User: The target is the S1 RNA binding family protein from Amycolatopsis thermoflava.

Target sequence: MSQYQVSQAVWRDFLAQHADGGVIAATVTRVLPFGALVELPPGVPGLLSRPAWTAEAEAGERVEVRIASLDVENRRVSVVPA

Starting antibody Fv, numbered sequentially along each chain: VH: EVQLQQSGPELVKPGASVKMSCKASGYTFNLNVSHWVKQKPGQGLEWIGYIILGVDVTKYNEKFKGKATLTSDKSSSTAYMELSSLTSEDSAVYYCARGINLEYWGQGTLVTVSA VL: DIVMTQSPATLSVTPGDRVSLSCRASQSVGKDFHWYRQKSHESPRLLIKYANTLMSGIPSRFSGSGSGSDFTLSINSVEPEDVGVYYCQNSAVNPRTFGSGTKLEIK

The two are predicted to dock like this:
């Protein structure tokens, strides 16, 4: 799992594909007390927060999500279960 | 409290251009997507397109390509739309709406095209 | 473009009535479908996103159902403040398209 910002090119490509919404297959990278960190293709970090997410999950698990908000400054997203 | 303030009404002649603005105040991460929507008097809603502030990724309804141009100023949280080569068919209220699912709406900018 | 067909065009009701507004998409939009209301002299307001998720601050008498191409907005006990024009919207395929609206009015 990456804690670095993705490149501008990766971020723009991600936005061109997904900023309209829709369901994205993400992978849990780290489980936290307040949610989970996930990775959205092609490597964009996301946060899946409680209370929107109540299921138990493990790192490496695939989850289907929708983008809830965009953090343009840090090139990351918040997500909710699909 | 998110508030969207759009620029004031415009009375313009055919063939001219007009540029309107939409400034957001308040805080939420979901303000970076700015949509624009047209509503002719007594009629329904027509999606023009969106811009993502800060990265300037845009999408347009094909119907409005060449008519509308979307730009932004991230530092002031302001989105802009310019309409070119105006005709009477462009007379409408133009709304900005912020958020992936058009969660927040401005008050609208009335554009009247009159010879 | 996906055509969103709303019915009825106008709905006149008495306070307390249960009402249903219909919207049909010309092709499947899954759950990428939303409902807005526009009161007289106001901007549109998002009521329900993704077919059935009620927005914060919207009264619980409002609900949405459907998936694919057939969608319904229900109000289980209409109040006078519910008057306005209701629009459905596709976000599955660009361009995003709206229905022509259902005008809800009180007799």

All structures and effects on binding are computed, not measured.

Does heavy F29H with heavy G54V improve binding, or is it a liability?

Model: It's a predicted liability. In CDR-H1, His29 rests against target Asp71 as Phe29 did. In CDR-H2, Val54 reaches target Val72, where glycine had no steady contact. Heavy Lys74 loses its salt bridge to target Glu73. Neither mutation can be blamed individually.

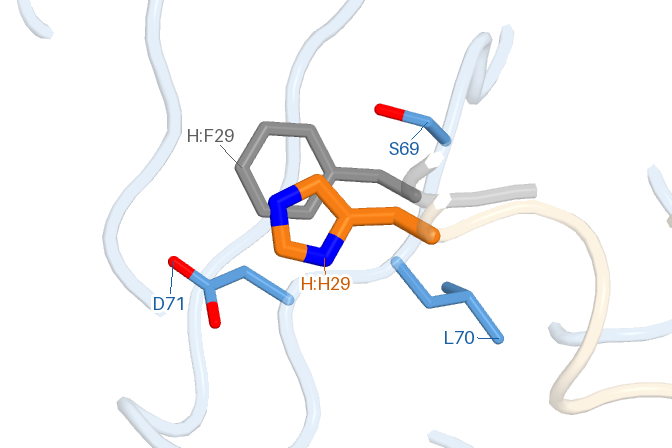
Heavy F29H near target Ser69, Leu70 and Asp71, with the old side chain gray, the new orange and the target blue. The close-ups each come from a single predicted structure, whose polar contacts are dashed; the description keeps to bonds found in a majority of the models.

User: Give a verdict on light Y50S: tighter, looser or the same?

Model: Looser, by prediction. Tyr50 in CDR-L2 lies against target Arg66, which little serine seems unable to reach. Heavy Lys74 again loses its salt bridge.

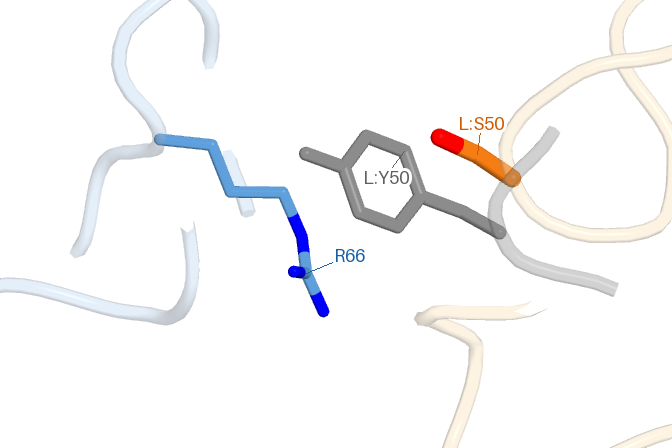
Light Y50S beside target Arg66.

User: Does heavy F29P with heavy N30D improve affinity?

Model: No, predicted affinity is steady. Pro29 gives up phenylalanine's contact with target Asp71 and only grazes target Ser69 and Leu70. Heavy position 30 stays peripheral, brushing target Ala68 as well as Ser69. Heavy Ile52 gains contact with target Ala19, perhaps compensating.

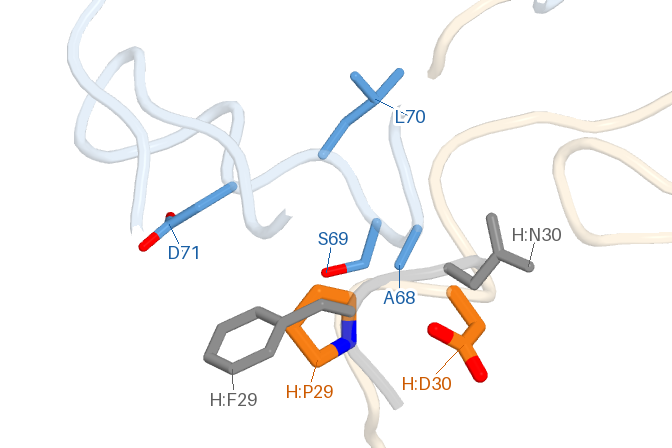
Heavy F29P and N30D near target Ala68, Ser69, Leu70 and Asp71.

User: Is heavy N32H a help or a liability?

Model: Neither; it's predicted to be neutral. Histidine keeps this CDR-H1 position's contact with target Val72 but loses asparagine's hydrogen bond to the target Leu70 backbone, suggesting that bond is dispensable.

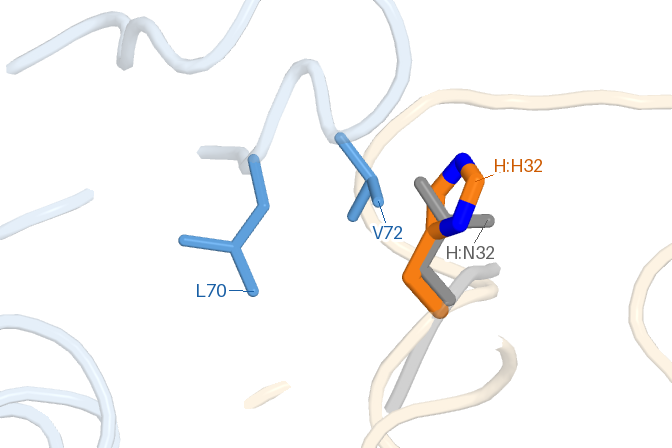
Heavy N32H beside target Leu70 and Val72.

User: Tighter, looser or the same with light Y50A?

Model: Looser in the model. Like serine, alanine loses contact with target Arg66, so this position probably needs a larger side chain.

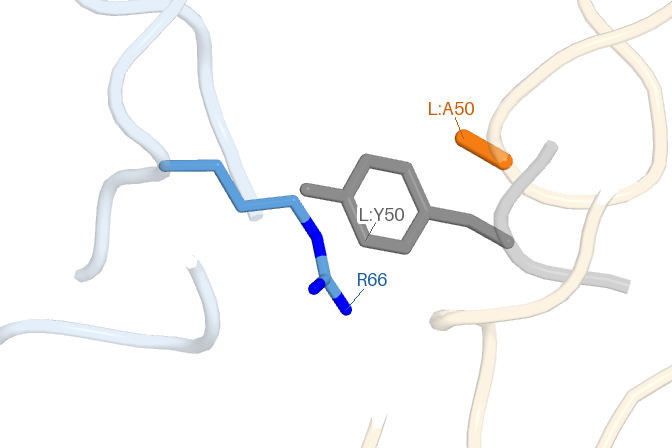
Light Y50A beside target Arg66.

User: Does affinity rise with heavy I52F and light D32N together?

Model: No, predicted affinity drops sharply. Heavy Ile52 nestles against target Leu15 and Leu70, and Asp32 in CDR-L1 forms a salt bridge with target Arg66. The mutant cannot be placed reliably. Phenylalanine may crowd the leucines and asparagine removes the charge, but their effects can't be separated.

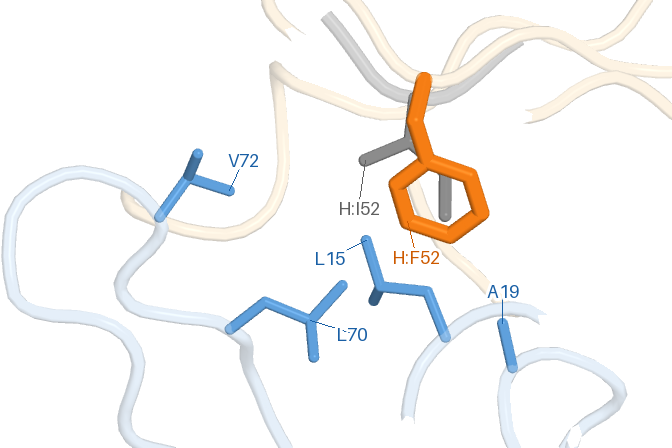
Heavy I52F near target Leu15, Ala19, Leu70 and Val72.

User: Does light R96Y help binding or hurt it?

Model: It's predicted to hurt. Arg96 in CDR-L3 holds target Asp20 through a salt bridge and a backbone hydrogen bond. Tyrosine yields no dependable binding geometry; its rigid, neutral ring may suit this acidic loop poorly.

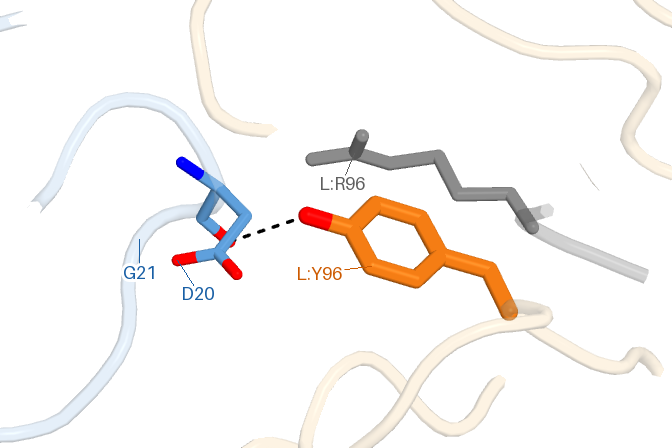
Light R96Y beside target Asp20 and Gly21.

User: What's the verdict on heavy G54W?

Model: Much looser, as computed. Gly54 has no steady target contact, yet tryptophan leaves the complex without a convincing arrangement. Together with the earlier Val54 double mutant, this suggests limited room or a loop that needs glycine's flexibility.

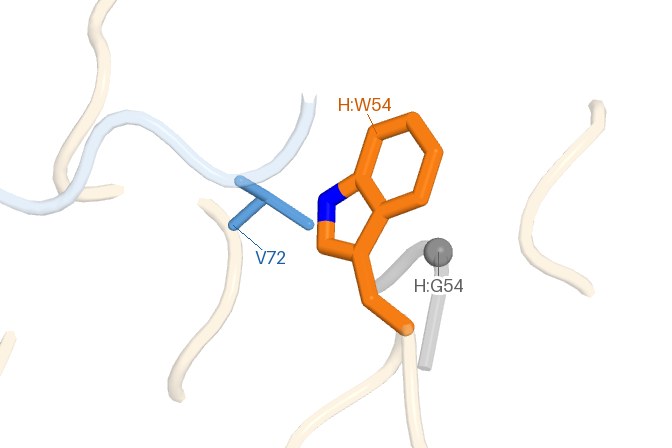
Heavy G54W near target Val72.

User: Does light Y50F improve affinity?

Model: No, modelled affinity holds steady. The ring still lies against target Arg66 and also touches target Val80, so tyrosine's hydroxyl appears unnecessary.

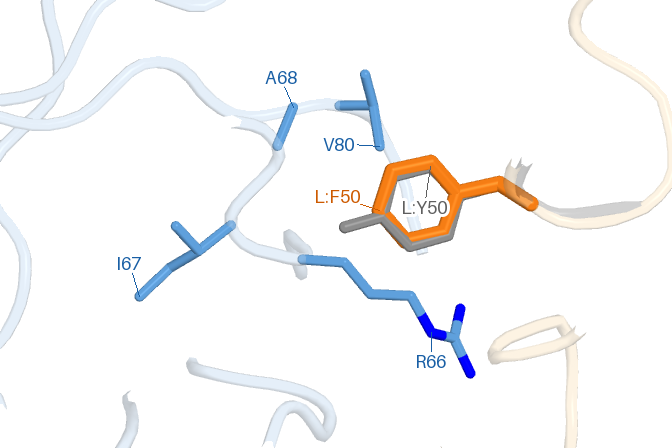
Light Y50F near target Arg66, Ile67, Ala68 and Val80, with the old binder overlaid on the new pose.

User: Is light Y50I an improvement or a liability?

Model: A predicted improvement, and it becomes the running best. Isoleucine contacts target Arg66 just as tyrosine did, so the contacts alone don't explain the gain. Its branched shape may fit arginine's hydrocarbon stretch better than a ring, with the reach that serine and alanine lack.

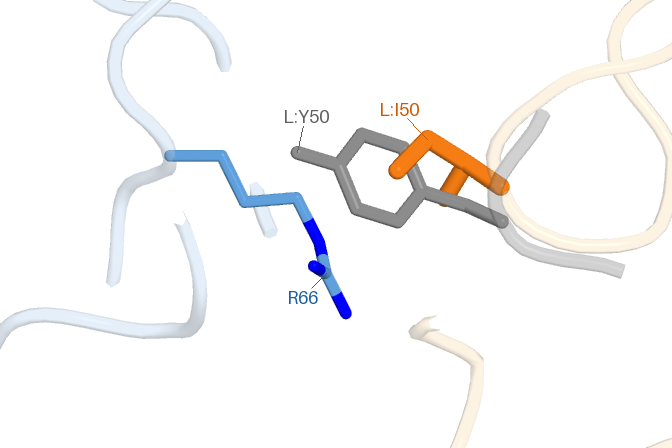
Light Y50I beside target Arg66.

User: On that background, is heavy F29L tighter, looser or the same?

Model: About the same, by prediction. In the running best, Phe29 touches target Ser69, while leucine makes no steady contact. The ring seems to contribute little.

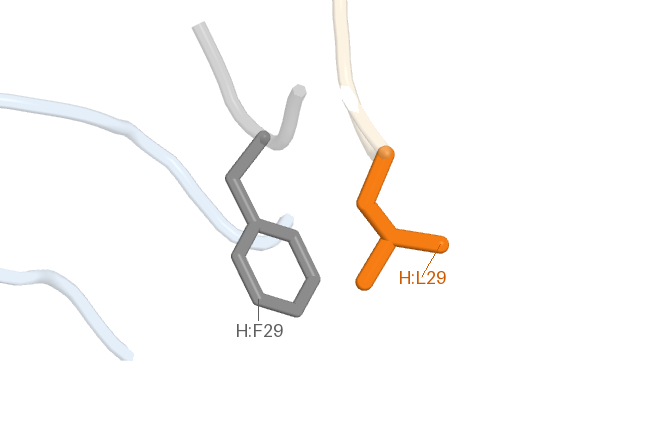
Heavy F29L, with the old binder overlaid on the new pose and no target residue close enough to draw.

User: Does heavy I52V raise affinity?

Model: Yes, predicted affinity improves, and the mutation joins light Y50I in the running best. Valine keeps target Leu15 but lets go of Leu70. Heavy Asn30 now presses against target Ser69, heavy Val57 meets target Ala16, and heavy Tyr50 hydrogen-bonds to the target Leu15 backbone.

Meanwhile, target Asp20 loses its hydrogen bonds from heavy Tyr50 and light Asn94 and its salt bridge with heavy Lys59. The smaller side chain may let CDR-H2 settle against the target helix well enough to outweigh those losses.

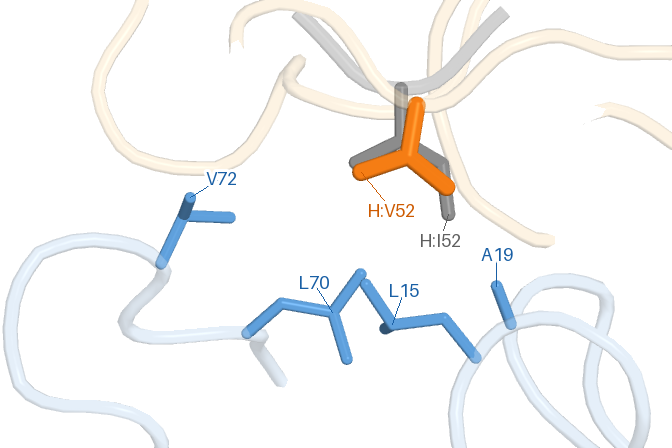
Heavy I52V near target Leu15, Ala19, Leu70 and Val72.

User: Do heavy Y50F and light A92G together help or hurt?

Model: They're predicted to help, and both enter the running best. In CDR-H2, Phe50 stays against target Ala19 and Asp20 but loses tyrosine's hydrogen bonds to the backbone of target Leu15 and Ala16. Heavy Lys59 regains its salt bridge to target Asp20. Light position 92, in CDR-L3, has no steady contact before or after. The restored bridge may contribute, but neither mutation can take sole credit.

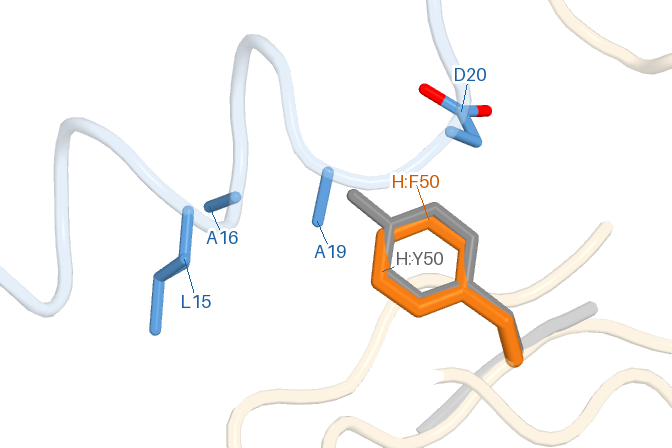
Heavy Y50F near target Leu15, Ala16, Ala19 and Asp20.

User: And the verdict on light D32E with light R96Q?

Model: The same predicted binding, so neither is kept. Glu32 preserves the salt bridge to target Arg66 and adds packing and a backbone hydrogen bond at target Gly22. Gln96 hydrogen-bonds to target Asp20, where arginine bonded to its backbone. Heavy Val55 loses contact with target Leu15. Position 96 apparently can do without a positive charge, at least in this pairing.

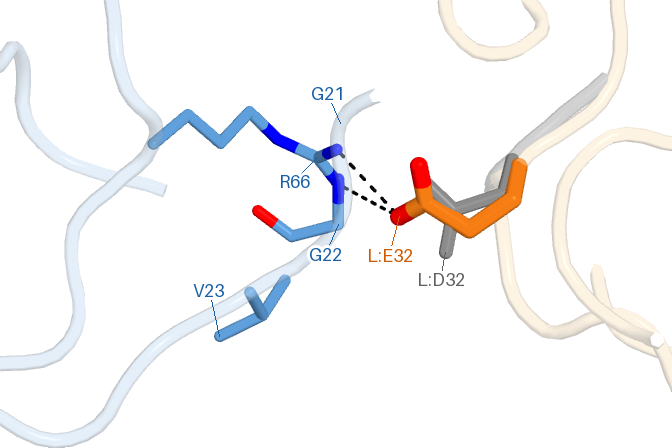
Light D32E near target Gly21, Gly22, Val23 and Arg66.

User: Does light N94H improve affinity?

Model: No, computed affinity is steady. Neither residue makes steady target contact at this CDR-L3 position. Heavy Asn32 gains a hydrogen bond to the target Leu70 backbone, while heavy Val55 loses target Leu15 and heavy Lys59 loses its salt bridge. These shifts may offset each other.

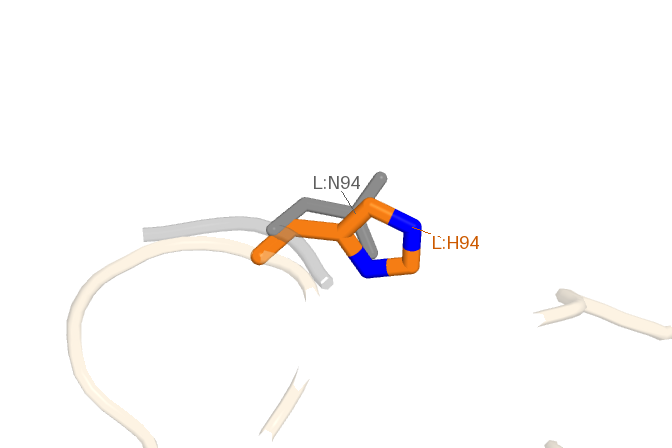
Light N94H, with no target residue close enough to draw.

User: Which design is best overall, and what does this target want?

Model: The best carries heavy Y50F and I52V with light Y50I and A92G. It is predicted to bind far better than the start, with a confidently modelled interface.

Final sequence: VH: EVQLQQSGPELVKPGASVKMSCKASGYTFNLNVSHWVKQKPGQGLEWIGFIVLGVDVTKYNEKFKGKATLTSDKSSSTAYMELSSLTSEDSAVYYCARGINLEYWGQGTLVTVSA VL: DIVMTQSPATLSVTPGDRVSLSCRASQSVGKDFHWYRQKSHESPRLLIKIANTLMSGIPSRFSGSGSGSDFTLSINSVEPEDVGVYYCQNSGVNPRTFGSGTKLEIK

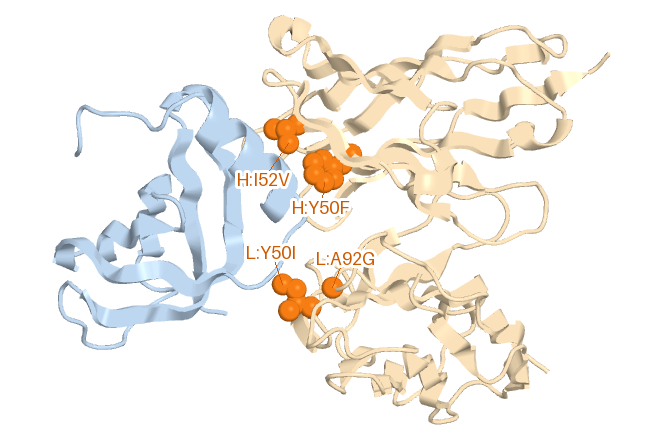
The final complex, with the target pale blue, the binder pale orange and the changed side chains as orange spheres.

The predictions favor a compact, nonpolar CDR-H2 against the target's Arg12 to Ala16 helix, with valine at heavy 52 alongside Val55 and Val57. At target Asp20, they favor a ring at heavy 50, Lys59 for the salt bridge, and a flexible hydrogen-bond donor at light 96. Heavy Ile100 in CDR-H3 spans target Asp20 and Ile67, while heavy Asn30 and Asn32 cover target Ser69, Leu70 and Val72. Target Arg66 is best served by an acid at light 32 and isoleucine at light 50.

Heavy 29 and light 94 look comparatively tolerant. The predictions argue against tiny side chains at light 50, tyrosine at light 96, bulk at heavy 54, and combining phenylalanine at heavy 52 with loss of the light 32 charge.